Designing a minibinder against 3-oxoacyl-[acyl-carrier protein] reductase

How does a small helical protein grip a surface that is part oily, part charged and rich in loops? This site, on 3-oxoacyl-[acyl-carrier protein] reductase from Micrococcales, mixes aromatic rings with arginines, carboxylates and exposed backbone. Burying the nonpolar groups is favorable, but polar groups that lose their water need new partners. All structures and effects on binding described here come from computer prediction, and none has been measured.

The target sequence is: MNDPPRSTVVVSGAGTGIGRAAALRLAASGRHVTLVGRRLGPLQEVAAHDPASFLVVDADVSTPDGARRVAGAVREAGLGCAGVVASAGGNAPAASDDSLEAIRDHWHAGFDLNVMTAVLLVEALRPALEADGGRVVLLSSVAALRGSRTGSYGASKAALHAWMFDLAAQLGRFGGTANVVAPGFVPGTEFWAGVSDEVVQNRIAQTLVGRVGTAEEIGGIIAWLLGPDAGWVTAQIISANGGMVLGR

The starting binder, 64 residues long, is: RISYTVEDVNLDSPEELMNYLSLVKRRRQRGEADEGDQEVWRYVLGTDSEDAFDRLQDAFDREQ

Backbone model:
């Protein structure tokens, strides 16, 4: 049998970091993956690993038009939707000053980057997810579990948790699942190279395992949740933070 | 007045670090940064340099 896969896993934020690692791990396990991100170049680099396994869609899923573009591309390719990994997210610009207007704008930007990207993508693909018994994995953060001390990031990531409970109930009627993965400290960006060693070592010291996590470790958890053994795992917030936050 | 400590900047995200550093930068520019502000600045950046802030801001902006 040489027919192409009839179903895809849609991964947002797929050009870098955790989304890239998840996409590559899913393809290595024999899955077809739709790579979504704002920048075409990084997506094409991922797709080059195994071109037959990937569909590339450059889109901004913080907007309804971007989410519709993804759903349209999947439909036009004749694919069902076996899953969505909502890994797109971002860091809101700092509030410009102490005014209520600047605080509001910072919070709005955080919500658009971290909540609307997930909601719009999942809802645009909802009919396909229901038809295929599809599964959803939402990327949160340890900041959602313990706060981020300042700004909107932890609150925005925490908003995904309550919605995930509802989503899990909704998808369950069609044989699907919905879960959150909440990573801890997973560095590897130019930004983290620019902060002092003391900041990095403080985060490491907060872990029980005494080291940073890797995008590949988180990608492996995501791929497992979409795999054959995880059909009974749903409505869960799965912490992967090296013991920085203890479980319940 | 918002006051942060070294403990407060044990943040998980780039946006929260930049949110705080931007506030401290504004205070430094106005001559209003207190010793606590300066301690957190040095903790995060490893230096008193405004150039270090500018480089971190550039890295942050490139990742948006």
């Amino acid at each position: 049998m040489n027919d192409p896969p009839r179903s895809t896993v849609v991964v947002s934020g797929a050009g870098t970091g955790i989304g890239r690692a998840a996409a590559l791990r899913l393809a290595a396990s024999g899955r077809h993956v739709t790579l979504v991100g704002r920048r075409l170049g990084p997506l094409q680099e991922v797709a080059a690993h195994d071109p037959a396994s990937f569909l590339v869609v450059d889109a901004d899923v913080s907007t309804p038009d971007g989410a519709r573009r993804v759903a349209g591309a999947v439909r036009e390719a004749g694919l069902g939707c076996a899953g969505v990994v909502a890994s797109a997210g971002g860091n809101a610009p700092a509030a410009s000053d102490d005014s209520l207007e600047a605080i509001r704008d910072h919070w709005h930007a955080g919500f658009d980057l971290n909540v609307m990207t997930a909601v719009l993508l999942v809802e645009a693909l909802r009919p396909a997810l229901e038809a295929d018994g599809g599964r959803v994995v939402l990327l949160s953060s340890v900041a959602a579990l313990r706060g981020s001390r300042t700004g909107s990031y932890g609150a925005s990531k925490a908003a995904l948790h309550a919605w995930m409970f509802d989503l899990a109930a909704q998808l369950g009627r069609f044989g699907g699942t919905a879960n959150v993965v909440a990573p801890g400290f997973v560095p590897g960006t130019e930004f983290w190279a620019g902060v002092s060693d003391e900041v990095v070592q403080n985060r490491i010291a907060q872990t029980l395992v005494g080291r940073v996590g890797t995008a590949e470790e988180i990608g492996g958890i995501i791929a497992w949740l979409l795999g054959p053994d995880a059909g009974w795992v749903t409505a869960q917030i799965i912490s992967a933070n090296g013991g920085m936050v203890l479980g319940r | 007045r918002i006051s942060y400590t070294v403990e407060d900047v044990n943040l998980d995200s780039p946006e929260e670090l930049m949110n705080y550093l931007s506030l401290v930068k504004r205070r430094r520019q106005r001559g209003e940064a207190d010793e606590g502000d300066q301690e957190v600045w040095r903790y995060v950046l490893g230096t008193d340099s405004e150039d270090a802030f500018d480089r971190l801001q550039d890295a942050f902006d490139r990742e948006q």

Each mutant is compared with the parent sequence, meaning the best design up to that point.

We begin with p.Tyr43Ala, in the binder's third helix. The tyrosine rests against target Glu198 and Val199, and its backbone hydrogen-bonds to Ser196. Predicted affinity decreases. Alanine keeps the backbone bond but loses the packing, which suggests that the side chain contributes in its own right.

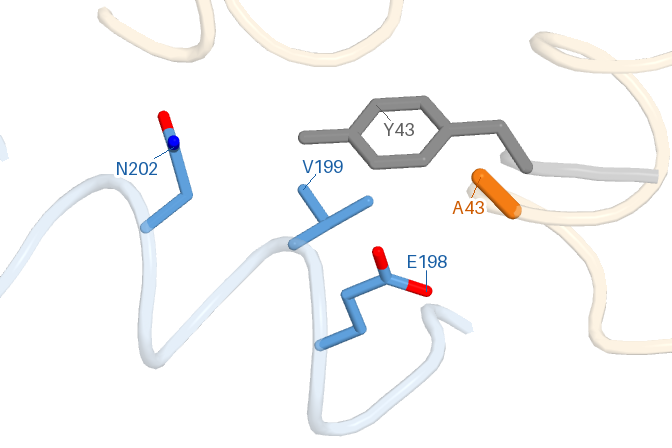
p.Tyr43Ala beside target Glu198, Val199 and Asn202, with the old side chain gray, the new one orange and target residues blue. The close-ups each come from a single predicted structure, whose polar contacts are dashed; only those that persist from model to model count as bonds in the text.

In the second helix, p.Met18Asn replaces a methionine lying against target Phe191. This mutation lowers predicted affinity. The model no longer places the binder confidently, so new contacts cannot be read, but a short polar amide is plausibly a poor cover for an aromatic ring.

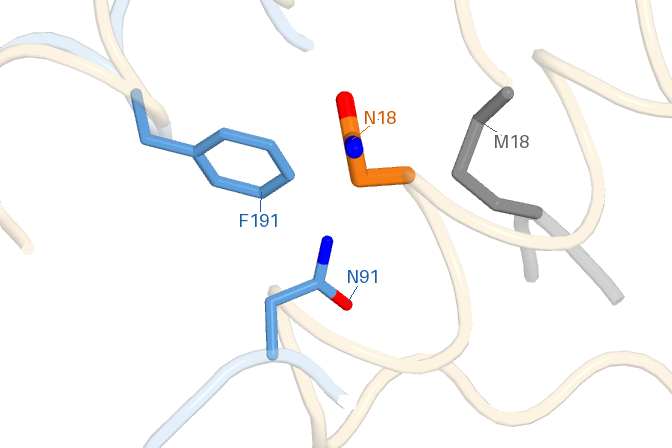
p.Met18Asn with target Asn91 and Phe191.

The mutation p.Leu56Tyr alters a fourth-helix leucine that nestles against target Phe191, Gly194 and Val195. Predicted affinity falls, and the binder's position is again uncertain. Tyrosine may be too long and rigid for this space.

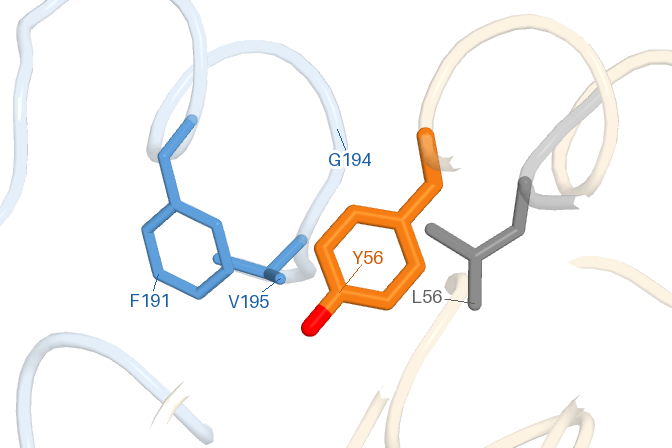
p.Leu56Tyr with target Phe191, Gly194 and Val195.

At the start of the second helix, p.Pro14Ile removes a proline touching target Asn91, Phe191 and Trp192. Predicted affinity is essentially unchanged, and proline stays. Isoleucine meets Phe185, Phe191 and Arg203, apparently trading one set of contacts for a comparable one.

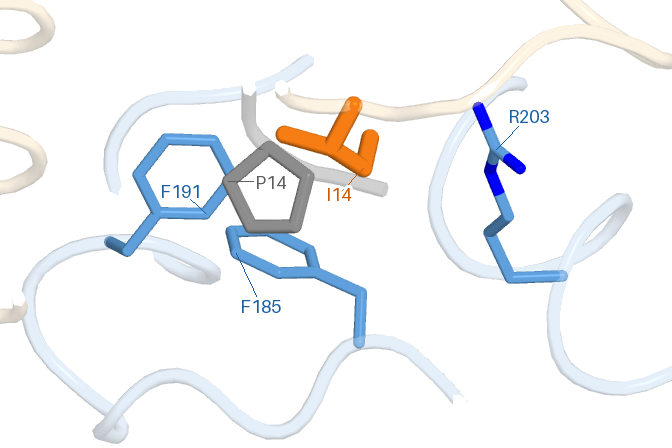
p.Pro14Ile with target Phe185, Phe191 and Arg203, the old binder superimposed on the new pose.

The double mutant p.Val6Ala + p.Asp12Met changes a first-helix valine with no lasting target contact and a loop aspartate that only grazes target Trp192 and Arg203. Predicted affinity increases, and this becomes the parent sequence. Ala6 stays clear of the target, while Met12 packs against Thr150 and hydrogen-bonds through its backbone to Arg203. Methionine may be easier to bury than a carboxylate, but neither mutation is tested alone, so the credit belongs to the pair.

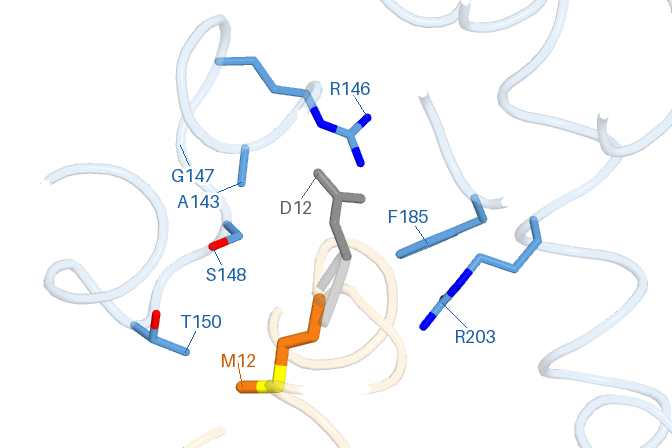
p.Asp12Met amid target Arg146, Ser148, Thr150, Phe185 and Arg203.

Next, p.Asp8Phe replaces a first-helix aspartate that lies against target Arg149 and forms a salt bridge with it. The result is a decrease in predicted affinity. Phenylalanine still touches the arginine, but that contact probably cannot repay the lost charge pairing.

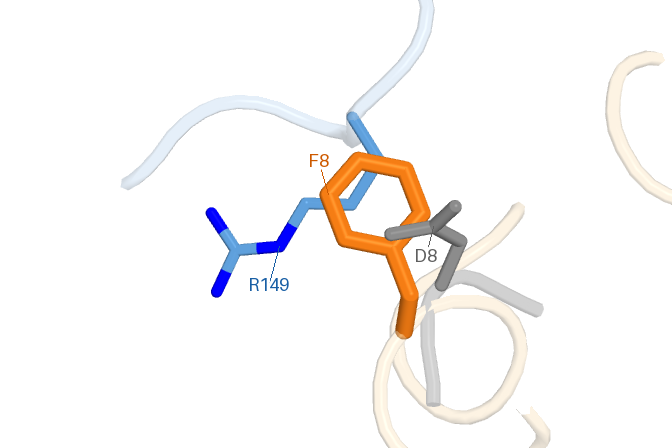
p.Asp8Phe beside target Arg149.

Now consider p.Asn10Ser + p.Glu16Tyr. Binder Asn10, in the first helix, contacts target Asn202 and makes backbone hydrogen bonds to Arg203 and Gln206. Binder Glu16, in the second, hydrogen-bonds to Ser148 and Thr150 and packs against Thr150 and Tyr153. Predicted affinity drops sharply. Ser10 retains only the Gln206 bond, while Tyr16 touches Asn91 and Thr150 and bonds to the latter's backbone, giving up Ser148 and Tyr153. Disruption at either position could be responsible.

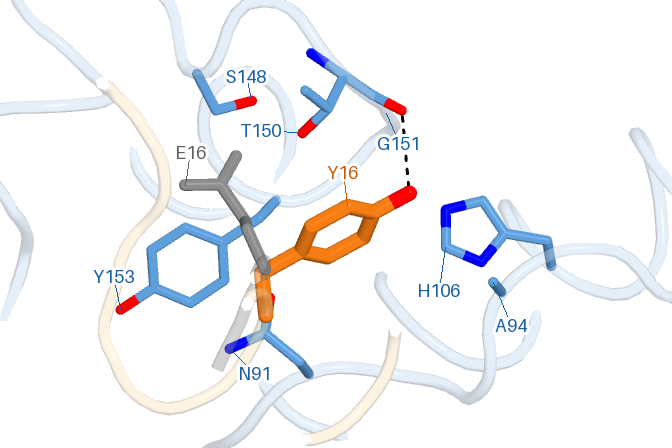
p.Glu16Tyr among target Asn91, Ser148, Thr150 and Tyr153.

With p.Leu45Glu, the change falls on a third-helix leucine that merely brushes target Gly194. Predicted affinity decreases. Glutamate makes the same marginal contact, so the local contacts offer no explanation.

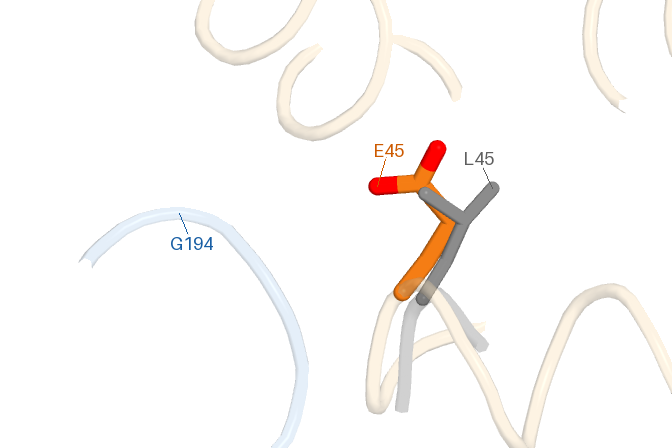
p.Leu45Glu near target Gly194.

The mutation p.Arg27Thr shortens a second-helix arginine in glancing contact with target Asp98. The mutant has lower predicted affinity. Threonine makes no steady contact, and a loose attraction between opposite charges may have been lost.

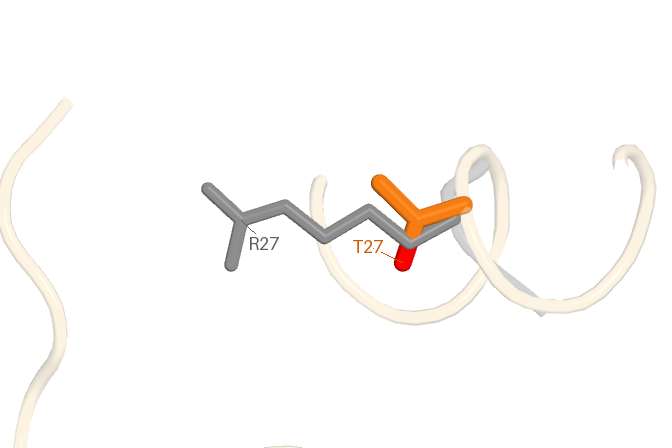
p.Arg27Thr, with the old binder superimposed on the new pose and no target residue near enough to draw.

In the binder's N-terminal loop, p.Ile2Arg replaces a residue whose backbone hydrogen-bonds to target Asp98. Predicted affinity rises, and the mutation joins the parent sequence. Arginine only skims Ala95, Asp97, Asp98 and Ile103. A positive charge may suit this acidic loop, although no salt bridge is seen.

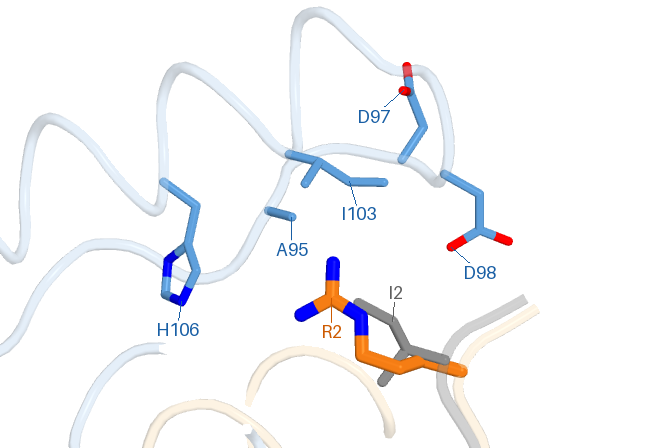
p.Ile2Arg near target Ala95, Asp97, Asp98 and Ile103.

Back in the first helix, p.Leu11Arg changes a leucine packed against target Ser148 and Arg149. Predicted affinity holds about level, so leucine remains. The arginine keeps those contacts and adds Arg146, but brings its charge close to both target arginines. Repulsion may offset the extra packing and a new salt bridge from binder Glu7 to target Arg149.

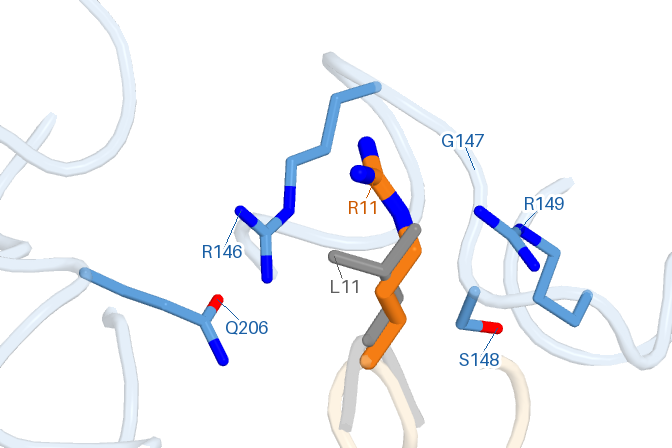
p.Leu11Arg beside target Arg146, Ser148 and Arg149.

The mutant p.Glu16Arg + p.Gln64Tyr alters the glutamate that engages target Ser148, Thr150 and Tyr153, along with the C-terminal glutamine, whose backbone bonds to target Thr16. There is a large decrease in predicted affinity. Arg16 keeps only packing against Thr150. Tyr64 leaves Thr16, lies against Phe191 and hydrogen-bonds to Trp192 and the Gly188 backbone. A bulky residue at binder position 16 again accompanies loss of the Ser148 bond, though the second mutation prevents assigning blame.

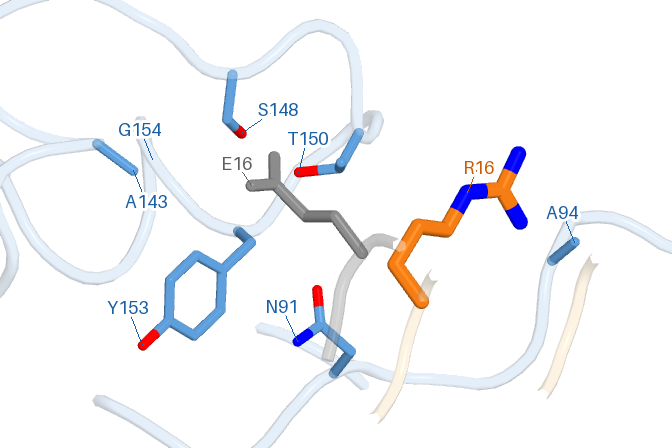
p.Glu16Arg among target Ser148, Thr150 and Tyr153.

In the third helix, p.Val44Leu enlarges a valine joined to target Ser196 by a backbone-to-backbone hydrogen bond. Predicted affinity goes down. Leucine preserves the bond and adds packing against Val199, so the contacts do not account for the loss. More contact need not mean a better fit.

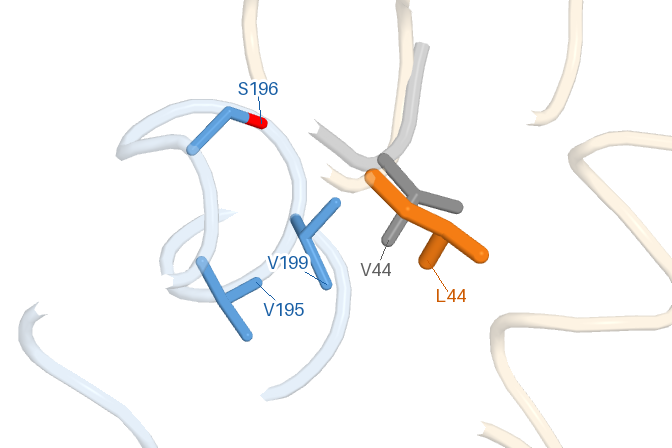
p.Val44Leu with target Val195, Ser196 and Val199.

The single mutation p.Asn10Trp revisits the asparagine that touches target Asn202 and bonds through its backbone to Arg203 and Gln206. Predicted affinity decreases steeply. Tryptophan keeps Asn202 and Gln206 but loses the Arg203 bond, as the serine mutant does. Asparagine may help hold the backbone where that bond can form.

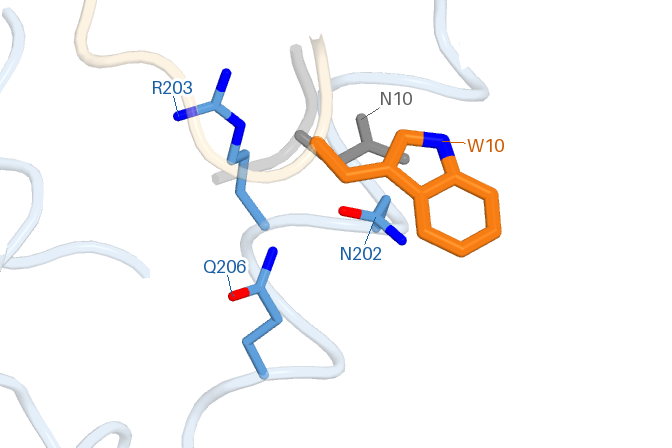
p.Asn10Trp with target Asn202, Arg203 and Gln206.

At the C-terminus, p.Gln64Arg replaces the glutamine whose backbone bonds to target Thr16. Predicted affinity barely moves, and glutamine is kept. The new residue bonds to Thr16 and Arg39, again through its backbone, which may explain why this side-chain swap matters little.

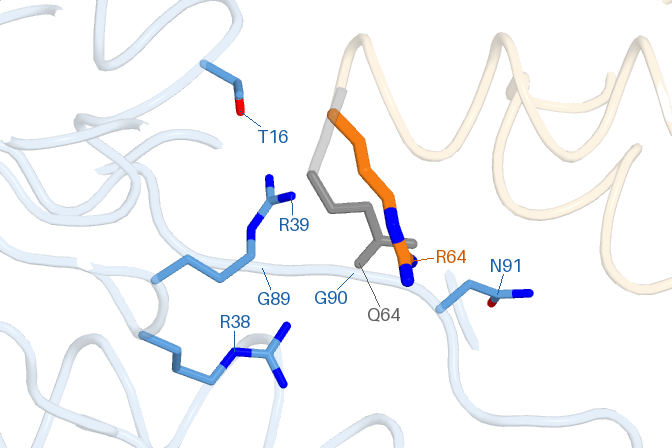
p.Gln64Arg near target Thr16, Arg39 and Asn91.

With p.Glu16Ser, the glutamate contacting target Ser148, Thr150 and Tyr153 is changed on its own. Predicted affinity stays much the same, as does the parent sequence. Serine hydrogen-bonds to Ser148 and the Thr150 backbone. Negative charge thus seems dispensable here, and what the tolerated residues share is the bond to Ser148.

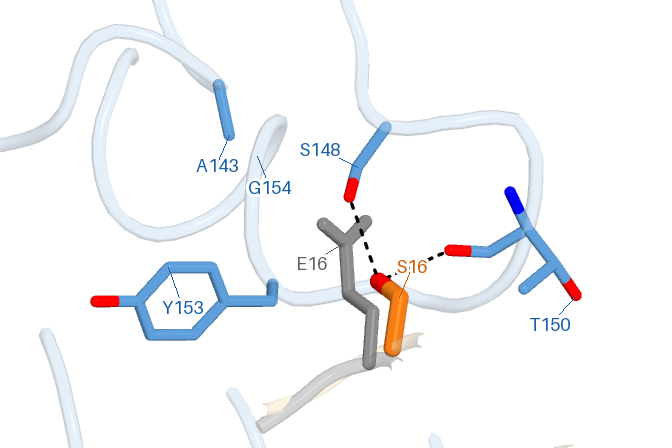
p.Glu16Ser among target Ser148, Thr150 and Tyr153.

The mutation p.Tyr43Ile returns to the tyrosine resting on target Glu198 and Val199. A large fall in predicted affinity follows. Like alanine, isoleucine keeps the backbone bond to Ser196 and loses the packing. Hydrophobicity alone apparently cannot replace the ring's reach, though the contacts do not show why isoleucine costs more than alanine.

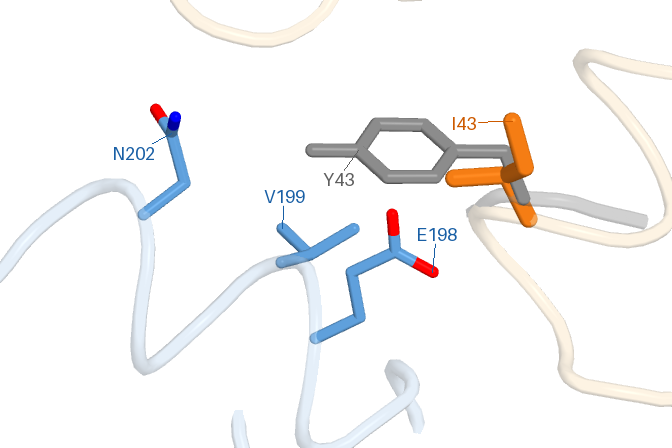
p.Tyr43Ile beside target Glu198, Val199 and Asn202.

Near the end of the fourth helix, p.Glu63Ser replaces a glutamate that touches target Gly188 and hydrogen-bonds to its backbone. Predicted affinity increases, and the mutation is retained. Serine sits against Pro187. Elsewhere, binder Glu7 gains a salt bridge to target Arg149, and binder Leu11 gains packing and a backbone bond with target Arg146. Removing a carboxylate near target Glu190 may ease repulsion and let the binder settle differently.

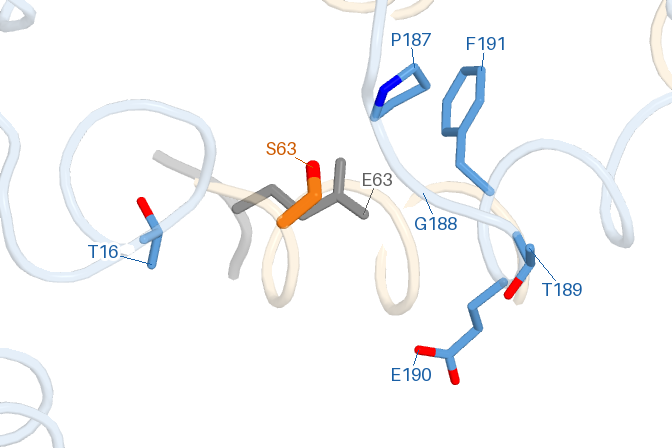
p.Glu63Ser with target Pro187, Gly188 and Glu190.

This mutant is the best design overall, carrying p.Ile2Arg + p.Val6Ala + p.Asp12Met + p.Glu63Ser. Its interface is modelled with confidence, and its predicted affinity is far above that of the starting binder.

The final sequence is: RRSYTAEDVNLMSPEELMNYLSLVKRRRQRGEADEGDQEVWRYVLGTDSEDAFDRLQDAFDRSQ

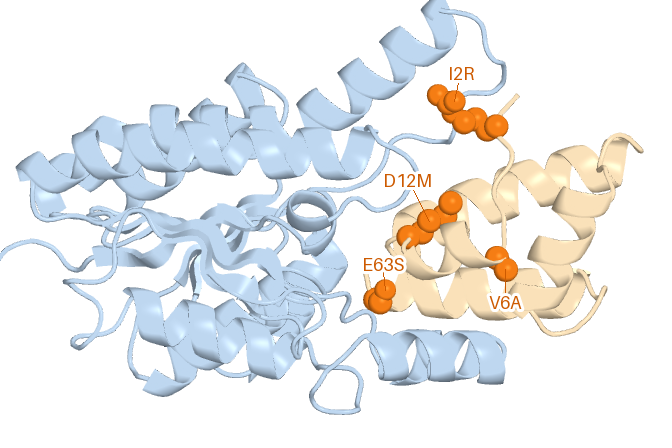
The final complex, with the target pale blue, the binder pale orange and side chains that differ from the start as orange spheres.

What does this target want? The predictions favor a nonpolar cover for target Phe191, built from binder Met18 and Leu56 together with Phe60 and either proline or isoleucine at position 14. Along the target helix bearing Glu198 to Gln206, they favor the ring of binder Tyr43 and the amide of Asn10, with valine at position 44 beside target Ser196. Target Arg149 is best met by an acid at binder position 8, and target Ser148 by a hydrogen-bonding glutamate or serine at position 16. At the margins, the predictions favor arginine at binder positions 2 and 27, leucine at 45, serine at 63, and Met12 paired with Ala6.

They disfavor asparagine at binder position 18, larger side chains at 10, 44 and 56, and loss of the ring at 43 or the charge at 8. Bulky residues at 16 are also suspect, although they are seen only in double mutants.